Antibody Fv variants against bacterial thioredoxin

The binder covered the active-site loop of bacterial thioredoxin, the exposed face of the helix that follows it, and the neighbouring loops. This surface mixes hydrophobic side chains, charged groups and accessible backbone. All structures and binding effects described here were inferred by computation, and none was measured.

Target sequence: MAKEITTANFETEVLKSEKPVLIDFWATWCGPCMRQGPVVEELAEEGYAVGKVDVDQNMALAQQFRVVSIPTLILFKDGAEVKRFVGLTSKEELKSALEG

Starting Fv: VH: QVQLVESGGGVVRPGRSLRLSCAASGFTFSKHDMNWVRQAPGKGLEWVAYIGRGGSDKYYRDSVKGRFTISRDDSKNTLYLQMNSLRTEDTAVYYCARDEVEEPPRPLTPIAMDVWGLGTTVTVSS VL: DIVMTQSPLSLSVTPGEPASISCRSSQSLLDMLGINPLDWYLQKPGHSPQLLIYLASNRYSGVPDRFSGSGSGTEYTLKISRVEAEDVGVYYCMQDHTIPLTFGQGTKLEIK

Modelled complex:
């Protein structure tokens, strides 16, 4: 299961993670986000560190990373953003980034 | 080859329940998101519910939230719609429909329902 | 909910002549990447719907090239360059920008 990421746990779960973490910024009303969710859950089931941020519940995080459209997925490594994907993104592309 | 076949429709009184099934064949069911779409007699199409592959992401139109539950059993290649507290406005032909899966070398995923079942009729009347 | 409005609601066409169906959304469907999540479906008499066009302008596999889609934002058009007898049925646009997913009310195409 992809982890729910909030302002309260972001530092611990994302910035202090020892392995790359992919974060899906989404909203419940967003059609493309609906289709992105299952892809993120598959990656979680395969053992990758993945999380989801509901932008309506966590506007400060979305603002901090300048998320201006959804879905946006951001890959974090060693406490820093290293790549971002704007829009619906394939599993193959996300998996390649997580492994690389 | 690729086929979706719905079953479980029938005639029931308001307040009763029905469970619809959608049997999939000819493709890898577990890799596809799925939808239910309905069509009232003489009317247009109305989206009802969505379930992502893996089965944890579910979405519903507001008029069925709390009454309908979408689910899937990938080991049986079957999609379900549990319909409780049925109302006369739920009377329709119910279709299951699969979303297309991205395939190389096409990086853009069609966000569309490319395969539809034959439909099963639900009639809710007193 | 995003309301999808089709026009005309009914269309009668001489075989071999072009047809054009419009679909208007109550708000823009255009995303920041320039993508329009607007699909077109055909429901032939007595059949379930079939996909024709996805993301406003892309023909689905096996759809004849006489079908084309265009448009952006709030205005979308499906064109058939030369109508054939097999094209009769009801055409629906659908938006996938905002949940719930919503269809237009349909456009019935008939042959004169």
């Amino acid at each position: 299961m992809a982890k729910e990421i909030t302002t309260a746990n972001f530092e611990t779960e994302v910035l202090k993670s020892e392995k790359p973490v992919l974060i899906d910024f989404w909203a419940t009303w967003c059609g493309p986000c609906m289709r992105q969710g299952p892809v993120v859950e598959e990656l979680a089931e395969e053992g990758y560190a993945v999380g989801k941020v509901d932008v309506d519940q966590n506007m400060a995080l979305a603002q901090q990373f300048r998320v201006v459209s959804i879905p946006t997925l951001i890959l974090f490594k060693d406490g820093a953003e290293v790549k971002r994907f704007v829009g619906l993104t394939s599993k193959e592309e996300l998996k390649s980034a997580l492994e690389g | 080859q690729v086929q979706l076949v719905e079953s479980g429709g029938g005639v029931v009184r308001p307040g009763r329940s029905l469970r619809l099934s959608c049997a999939a064949s000819g493709f890898t069911f577990s890799k596809h998101d799925m939808n239910w779409v309905r069509q009232a007699p003489g009317k247009g199409l109305e989206w009802v519910a969505y379930i992502g592959r893996g089965g944890s992401d579910k979405y519903y139109r507001d008029s069925v939230k709390g009454r309908f539950t979408i689910s899937r059993d990938d080991s049986k290649n079957t999609l379900y719609l549990q319909m409780n507290s049925l109302r006369t406005e739920d009377t329709a032909v119910y279709y299951c429909a699969r979303d297309e899966v991205e395939e190389p070398p096409r990086p853009l995923t069609p966000i569309a329902m490319d395969v539809w079942g034959l439909g099963t009729t639900v009639t809710v009347s007193s | 909910d995003i309301v999808m409005t089709q026009s005309p609601l009914s269309l009668s066409v001489t075989p071999g002549e072009p047809a054009s169906i419009s679909c208007r959304s109550s708000q823009s469907l255009l995303d920041m990447l320039g993508i329009n999540p607007l699909d077109w479906y055909l429901q032939k008499p007595g059949h379930s719907p079939q996909l024709l066009i996805y993301l406003a302008s892309n023909r689905y596999s096996g759809v004849p090239d006489r079908f084309s889609g265009s448009g952006s934002g709030t205005e979308y058009t499906l064109k058939i360059s030369r109508v054939e007898a097999e094209d009769v049925g009801v055409y629906y646009c659908m938006q996938d920008h905002t949940i719930p997913l919503t269809f237009g009310q349909g456009t019935k195409l008939e042959i004169k």

Binder residues carry H: for the heavy chain or L: for the light chain, and residues without a prefix belong to thioredoxin. Numbering runs sequentially along each chain and follows no antibody scheme. Each round mutated the incumbent, the best design up to that point.

Round 1. H:R53G with H:T109A underperformed the starting design by a wide margin in silico. H:R53, in CDR-H2, had rested against E42 and formed a salt bridge with it, while H:T109, in CDR-H3, had only grazed L88. The variant could not be placed reliably on the target. Removing the side chain that reached E42 was a plausible cause, although neither mutation was tested alone, and both were dropped.

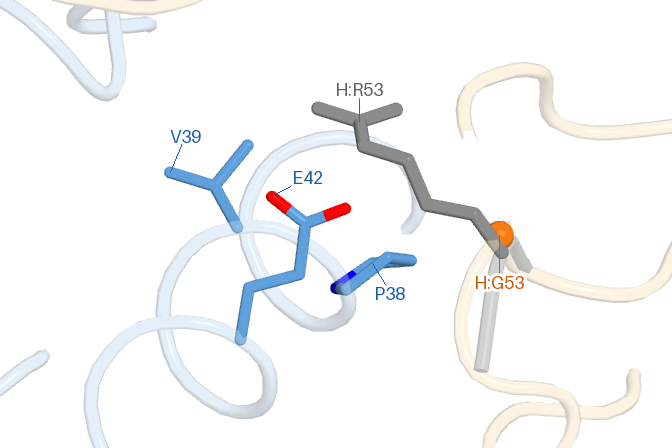
H:R53G overlaid on the earlier pose near P38, V39 and E42, with the old side chain in gray, the new one in orange and target residues in blue. In every panel, a dashed line is a polar contact in that particular model; a bond that most other predictions lack is treated as absent in the text.

Round 2. With H:R53P and L:I99M, the modelled interface deteriorated sharply, and the pair was discarded. L:I99, in CDR-L3, had made a main-chain hydrogen bond with W29 and lain against W29, C30, G31 and M34. No dependable binding geometry emerged for the variant. Proline cannot replace the salt bridge to E42, and flexible methionine may have suited the active-site loop less well than a β-branched residue.

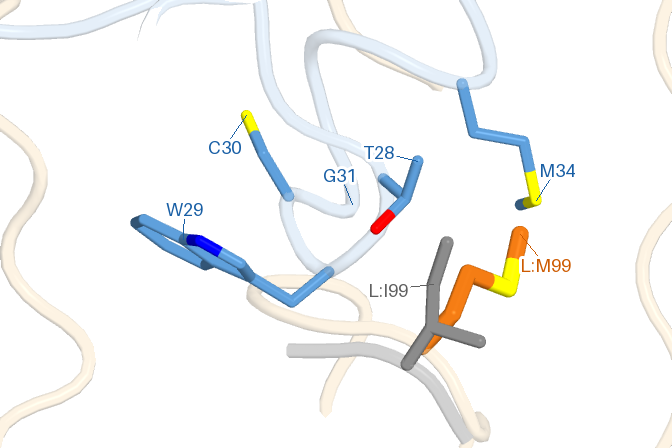
L:I99M superimposed on the earlier pose beside W29, C30, G31 and M34.

Round 3. H:G52S and L:M32P together were expected to reduce affinity greatly and were not kept. H:G52 had brushed P38, and L:M32, in CDR-L1, had leaned on S69. The new contacts were too uncertain to read. Both replacing a glycine and introducing a proline restrict the backbone, so either loop may have been distorted.

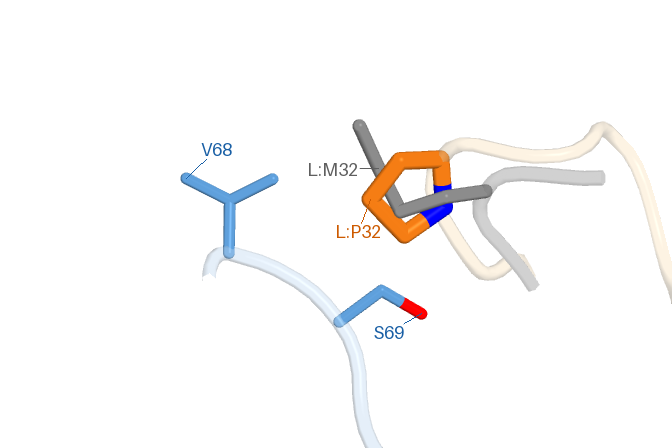
L:M32P with target residues V68 and S69.

Round 4. The modelled interaction became much weaker with H:R53K and H:I111L, leaving the incumbent unchanged. Previously H:R53 had paired with E42, and H:I111, in CDR-H3, had touched R35 and L88. The mutations preserved charge and hydrophobicity, yet the variant had no convincing placement, which suggested that side-chain shape mattered at one or both sites.

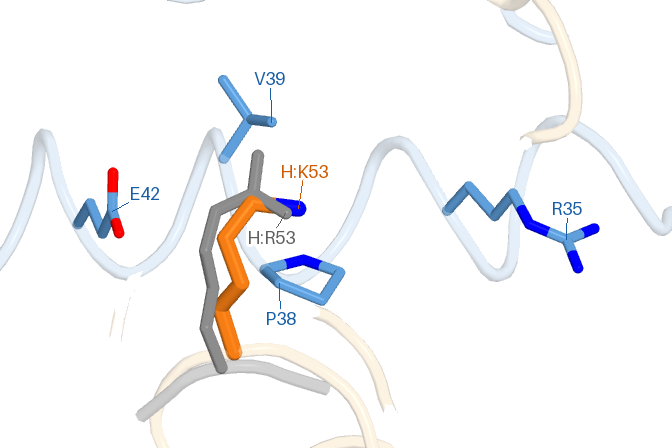
H:R53K laid over the earlier pose near R35, P38, V39 and E42.

Round 5. A variant carrying H:D57P and L:H97F fell far short of the incumbent in silico and was set aside. H:D57 had sat against P38, close to the like charge of E41, and the backbone of L:H97 had hydrogen-bonded to that of G31. The variant's pose was unresolved. Any relief of charge repulsion may have been outweighed by a proline in CDR-H2 or a bulkier ring in CDR-L3.

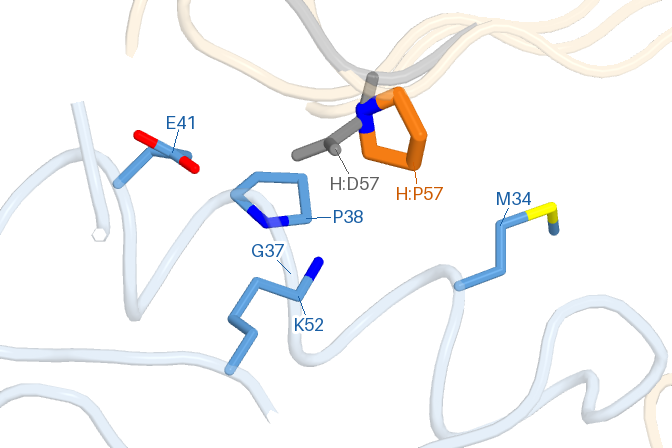
H:D57P overlaid on the earlier pose with G37, P38, E41 and K52.

Round 6. H:D57K plus H:Y59W made the modelled interface much worse, so the starting design remained the incumbent. H:D57 had contacted P38 near E41, and H:Y59 had contacted M34. Without a trustworthy new pose, the cause stayed open. Lysine could complement E41 but would also lie near K52, and tryptophan may have been too large beside M34.

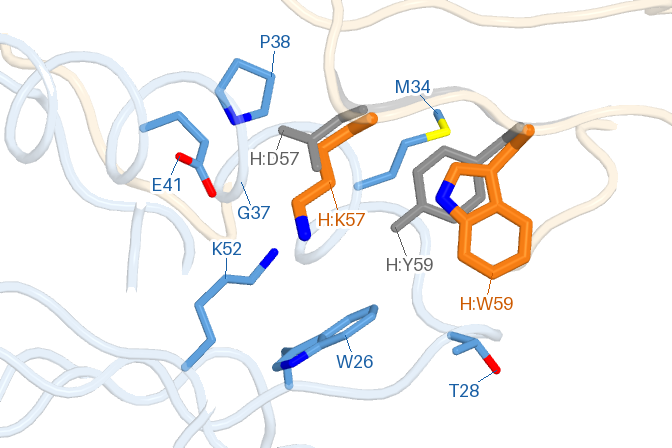
H:D57K and H:Y59W superimposed on the earlier pose near M34, P38, E41 and K52.

Round 7. H:G54K with L:I99V outperformed the starting design in silico, and this variant became the incumbent. H:G54 had made no consistent contact, whereas lysine lay along E41, E42 and E45 and formed a salt bridge with E45. L:V99 touched less of the active-site loop than isoleucine had, but retained the packing and main-chain hydrogen bond with W29. A positive charge over the acidic helix face was the likelier explanation, though the effects of the mutations were not separated.

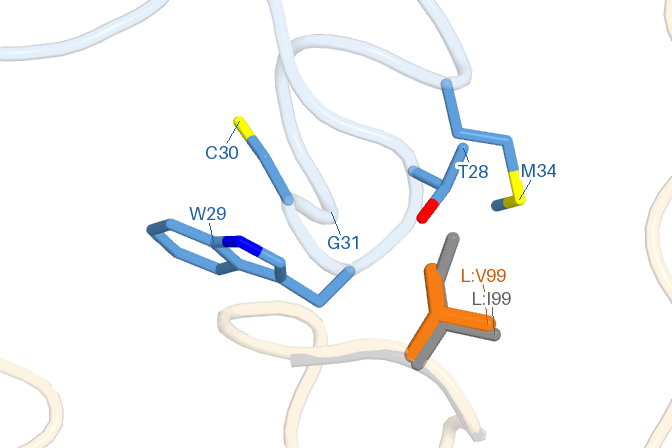
L:I99V beside W29, C30, G31 and M34.

Round 8. Adding H:S56K and L:T98M was expected to enhance affinity, and both were carried forward. H:S56 had scarcely reached M1 and E41, while lysine settled against E41. Likewise, L:T98 had only skimmed W29 and G31, while methionine rested on W29. The longer side chains probably closed gaps, one bringing positive charge toward a glutamate and the other covering a hydrophobic ring.

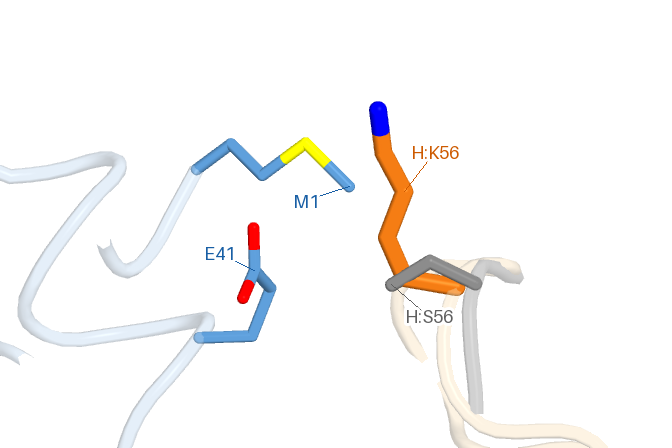
H:S56K with target residues M1 and E41.

Round 9. With L:P37Y and L:M98Y, the modelled interaction got stronger, and both mutations joined the incumbent. L:P37, in CDR-L1, had lacked any lasting contact, but tyrosine reached P32. L:Y98 lay against W29, as methionine had. Aromatic rings pack well against both proline and tryptophan, so either tyrosine could have contributed.

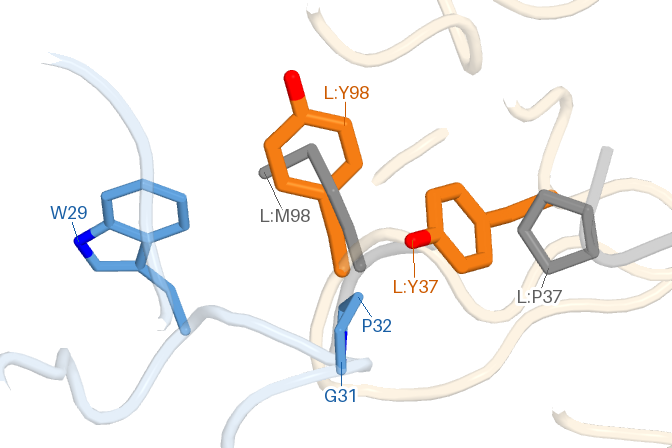
L:M98Y and L:P37Y around W29, G31 and P32.

Round 10. L:Y98L with L:L101T underperformed in silico and was not retained. Leucine at L:98 still met W29, but threonine at L:101 gave up the contact that leucine had made with M34. Reduced hydrophobic cover on M34 was a reasonable explanation, perhaps compounded by losing the aromatic ring beside W29.

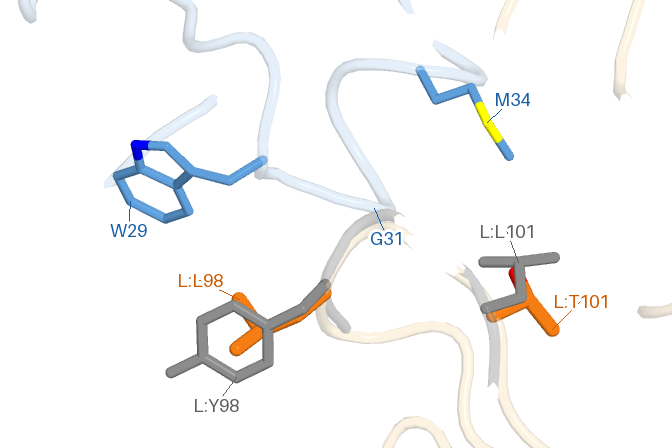
L:Y98L and L:L101T near W29, G31 and M34.

Round 11. H:Y50T and L:Y37F caused a large deterioration of the modelled interface, and the incumbent stood. Threonine at H:50, in CDR-H2, still touched M34, and phenylalanine still touched P32. Elsewhere, L:M32 lost V68, and L:L33 shifted from V86 to G87. These modest changes did not fully explain the size of the drop, which may have reflected the missing ring at H:50 or the missing hydroxyl at L:37.

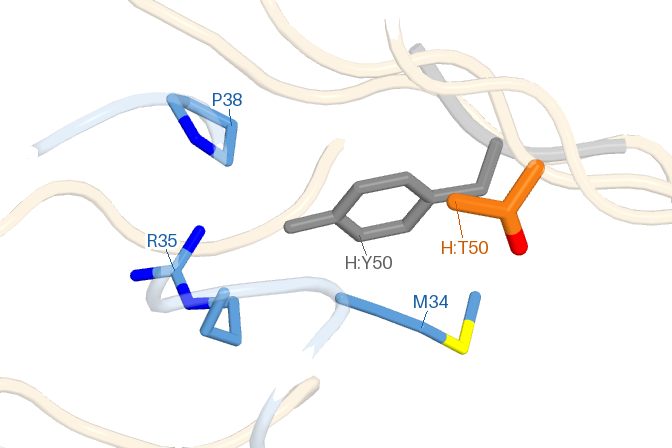
H:Y50T beside M34, R35 and P38.

Round 12. The combination of H:Y50M and L:V99L was predicted to reduce affinity substantially and was rejected. Methionine maintained the contact with M34. Leucine preserved valine's hydrogen bond to W29 and its packing on W29 and M34, and also reached C30 and G31. The contacts therefore did not account for the result. Loss of the rigid ring at H:50 or of β-branching at L:99 may have impaired the fit.

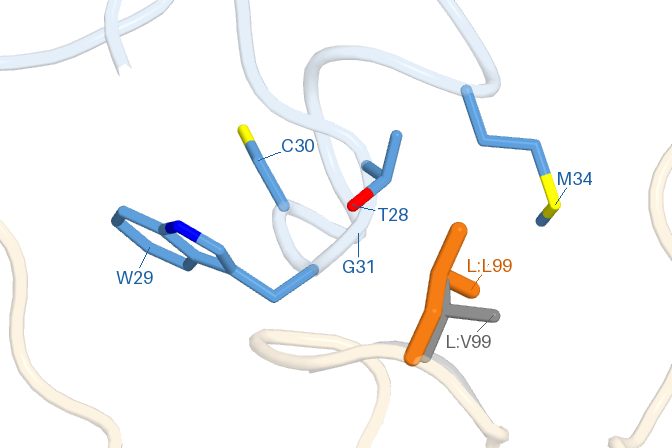
L:V99L alongside W29, C30, G31 and M34.

Round 13. H:K54R with H:K56R left the modelled interaction about as strong as before, so the lysines stayed. H:R54 kept the salt bridge to E45 and the packing along the acidic face. H:R56 still contacted E41, additionally touched M1, and formed salt bridges with E41 and E45. The added pairing brought no clear benefit, suggesting that either basic residue could supply the charge this patch favored.

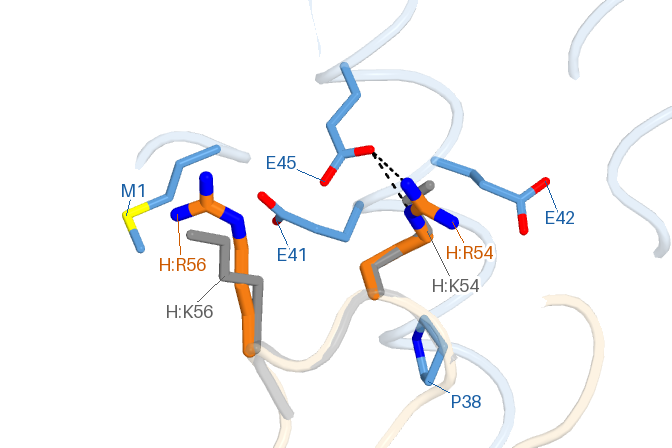
H:K54R and H:K56R with M1, E41, E42 and E45.

Round 14. After H:Y50V and H:D57V, the modelled interaction was far weaker, and neither was kept. H:V50 remained against M34. H:V57 retained contact with G37 and P38 but lost the salt bridge to K52 that aspartate made in the incumbent, and H:K54 slipped off E41. The lost charge pair may have mattered, as may the loss of aromatic bulk at H:50, a feature shared with rounds 11 and 12.

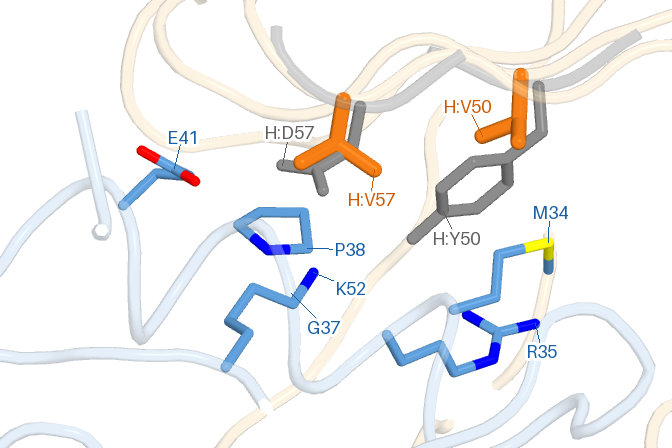
H:D57V and H:Y50V near M34, G37, P38, E41 and K52.

Round 15. H:R53Y and L:L33N roughly matched the incumbent in silico and did not replace it. Arginine had touched P38 and formed a salt bridge with E42. Tyrosine lay across P38, V39 and E42, hydrogen-bonding to E42 and the P38 backbone. Asparagine at L:33 exchanged packing on V86 for a hydrogen bond to its backbone. H:K54 also gained contact with P38, and H:K56 a salt bridge with E41. The new interactions apparently offset those lost, so a charge at H:53 was dispensable in this setting.

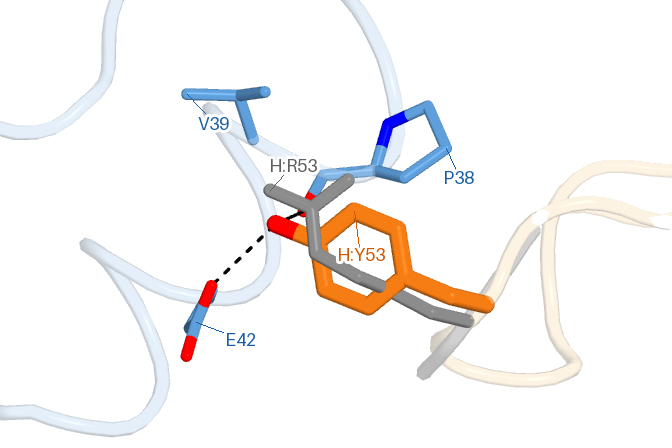
H:R53Y beside P38, V39 and E42.

The best design overall was the one from round 9, which carried H:G54K, H:S56K, L:P37Y, L:T98Y and L:I99V relative to the start. It far outperformed the starting Fv in silico, and its interface was predicted with confidence.

Final Fv: VH: QVQLVESGGGVVRPGRSLRLSCAASGFTFSKHDMNWVRQAPGKGLEWVAYIGRKGKDKYYRDSVKGRFTISRDDSKNTLYLQMNSLRTEDTAVYYCARDEVEEPPRPLTPIAMDVWGLGTTVTVSS VL: DIVMTQSPLSLSVTPGEPASISCRSSQSLLDMLGINYLDWYLQKPGHSPQLLIYLASNRYSGVPDRFSGSGSGTEYTLKISRVEAEDVGVYYCMQDHYVPLTFGQGTKLEIK

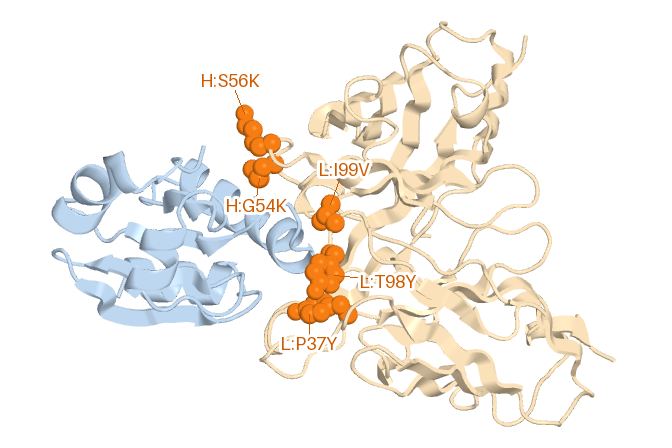
The whole final complex, with thioredoxin in pale blue, the binder in pale orange and side chains that differ from the start as orange spheres.

On the target's acidic helix face, the predictions favored long basic side chains at H:54 and H:56, opposite E41, E42 and E45, with lysine and arginine performing similarly. H:53 accommodated arginine or tyrosine, both large and able to bond with E42. The target's basic residues were met by aspartates: H:D57 paired with K52, while H:D99 and L:D96, which were never varied, paired with R35.

Around the active site, the predictions favored tyrosines at L:37 and L:98 against P32 and W29, and a compact β-branched residue at L:99. Main-chain hydrogen bonds joined L:H97 to G31 and L:V99 to W29. M34 was surrounded by aromatic and aliphatic side chains from H:Y50, H:Y59, L:V99 and L:L101, while H:L108 and H:P110 covered L88.

The predictions argued most consistently against replacing H:Y50 with a nonaromatic residue and against putting proline at H:53, H:57 or L:32. Variants with glycine or lysine at H:53, no acid at H:57, or a small polar residue at L:101 also fared poorly. Because every round changed two residues, each single-position preference remained an inference.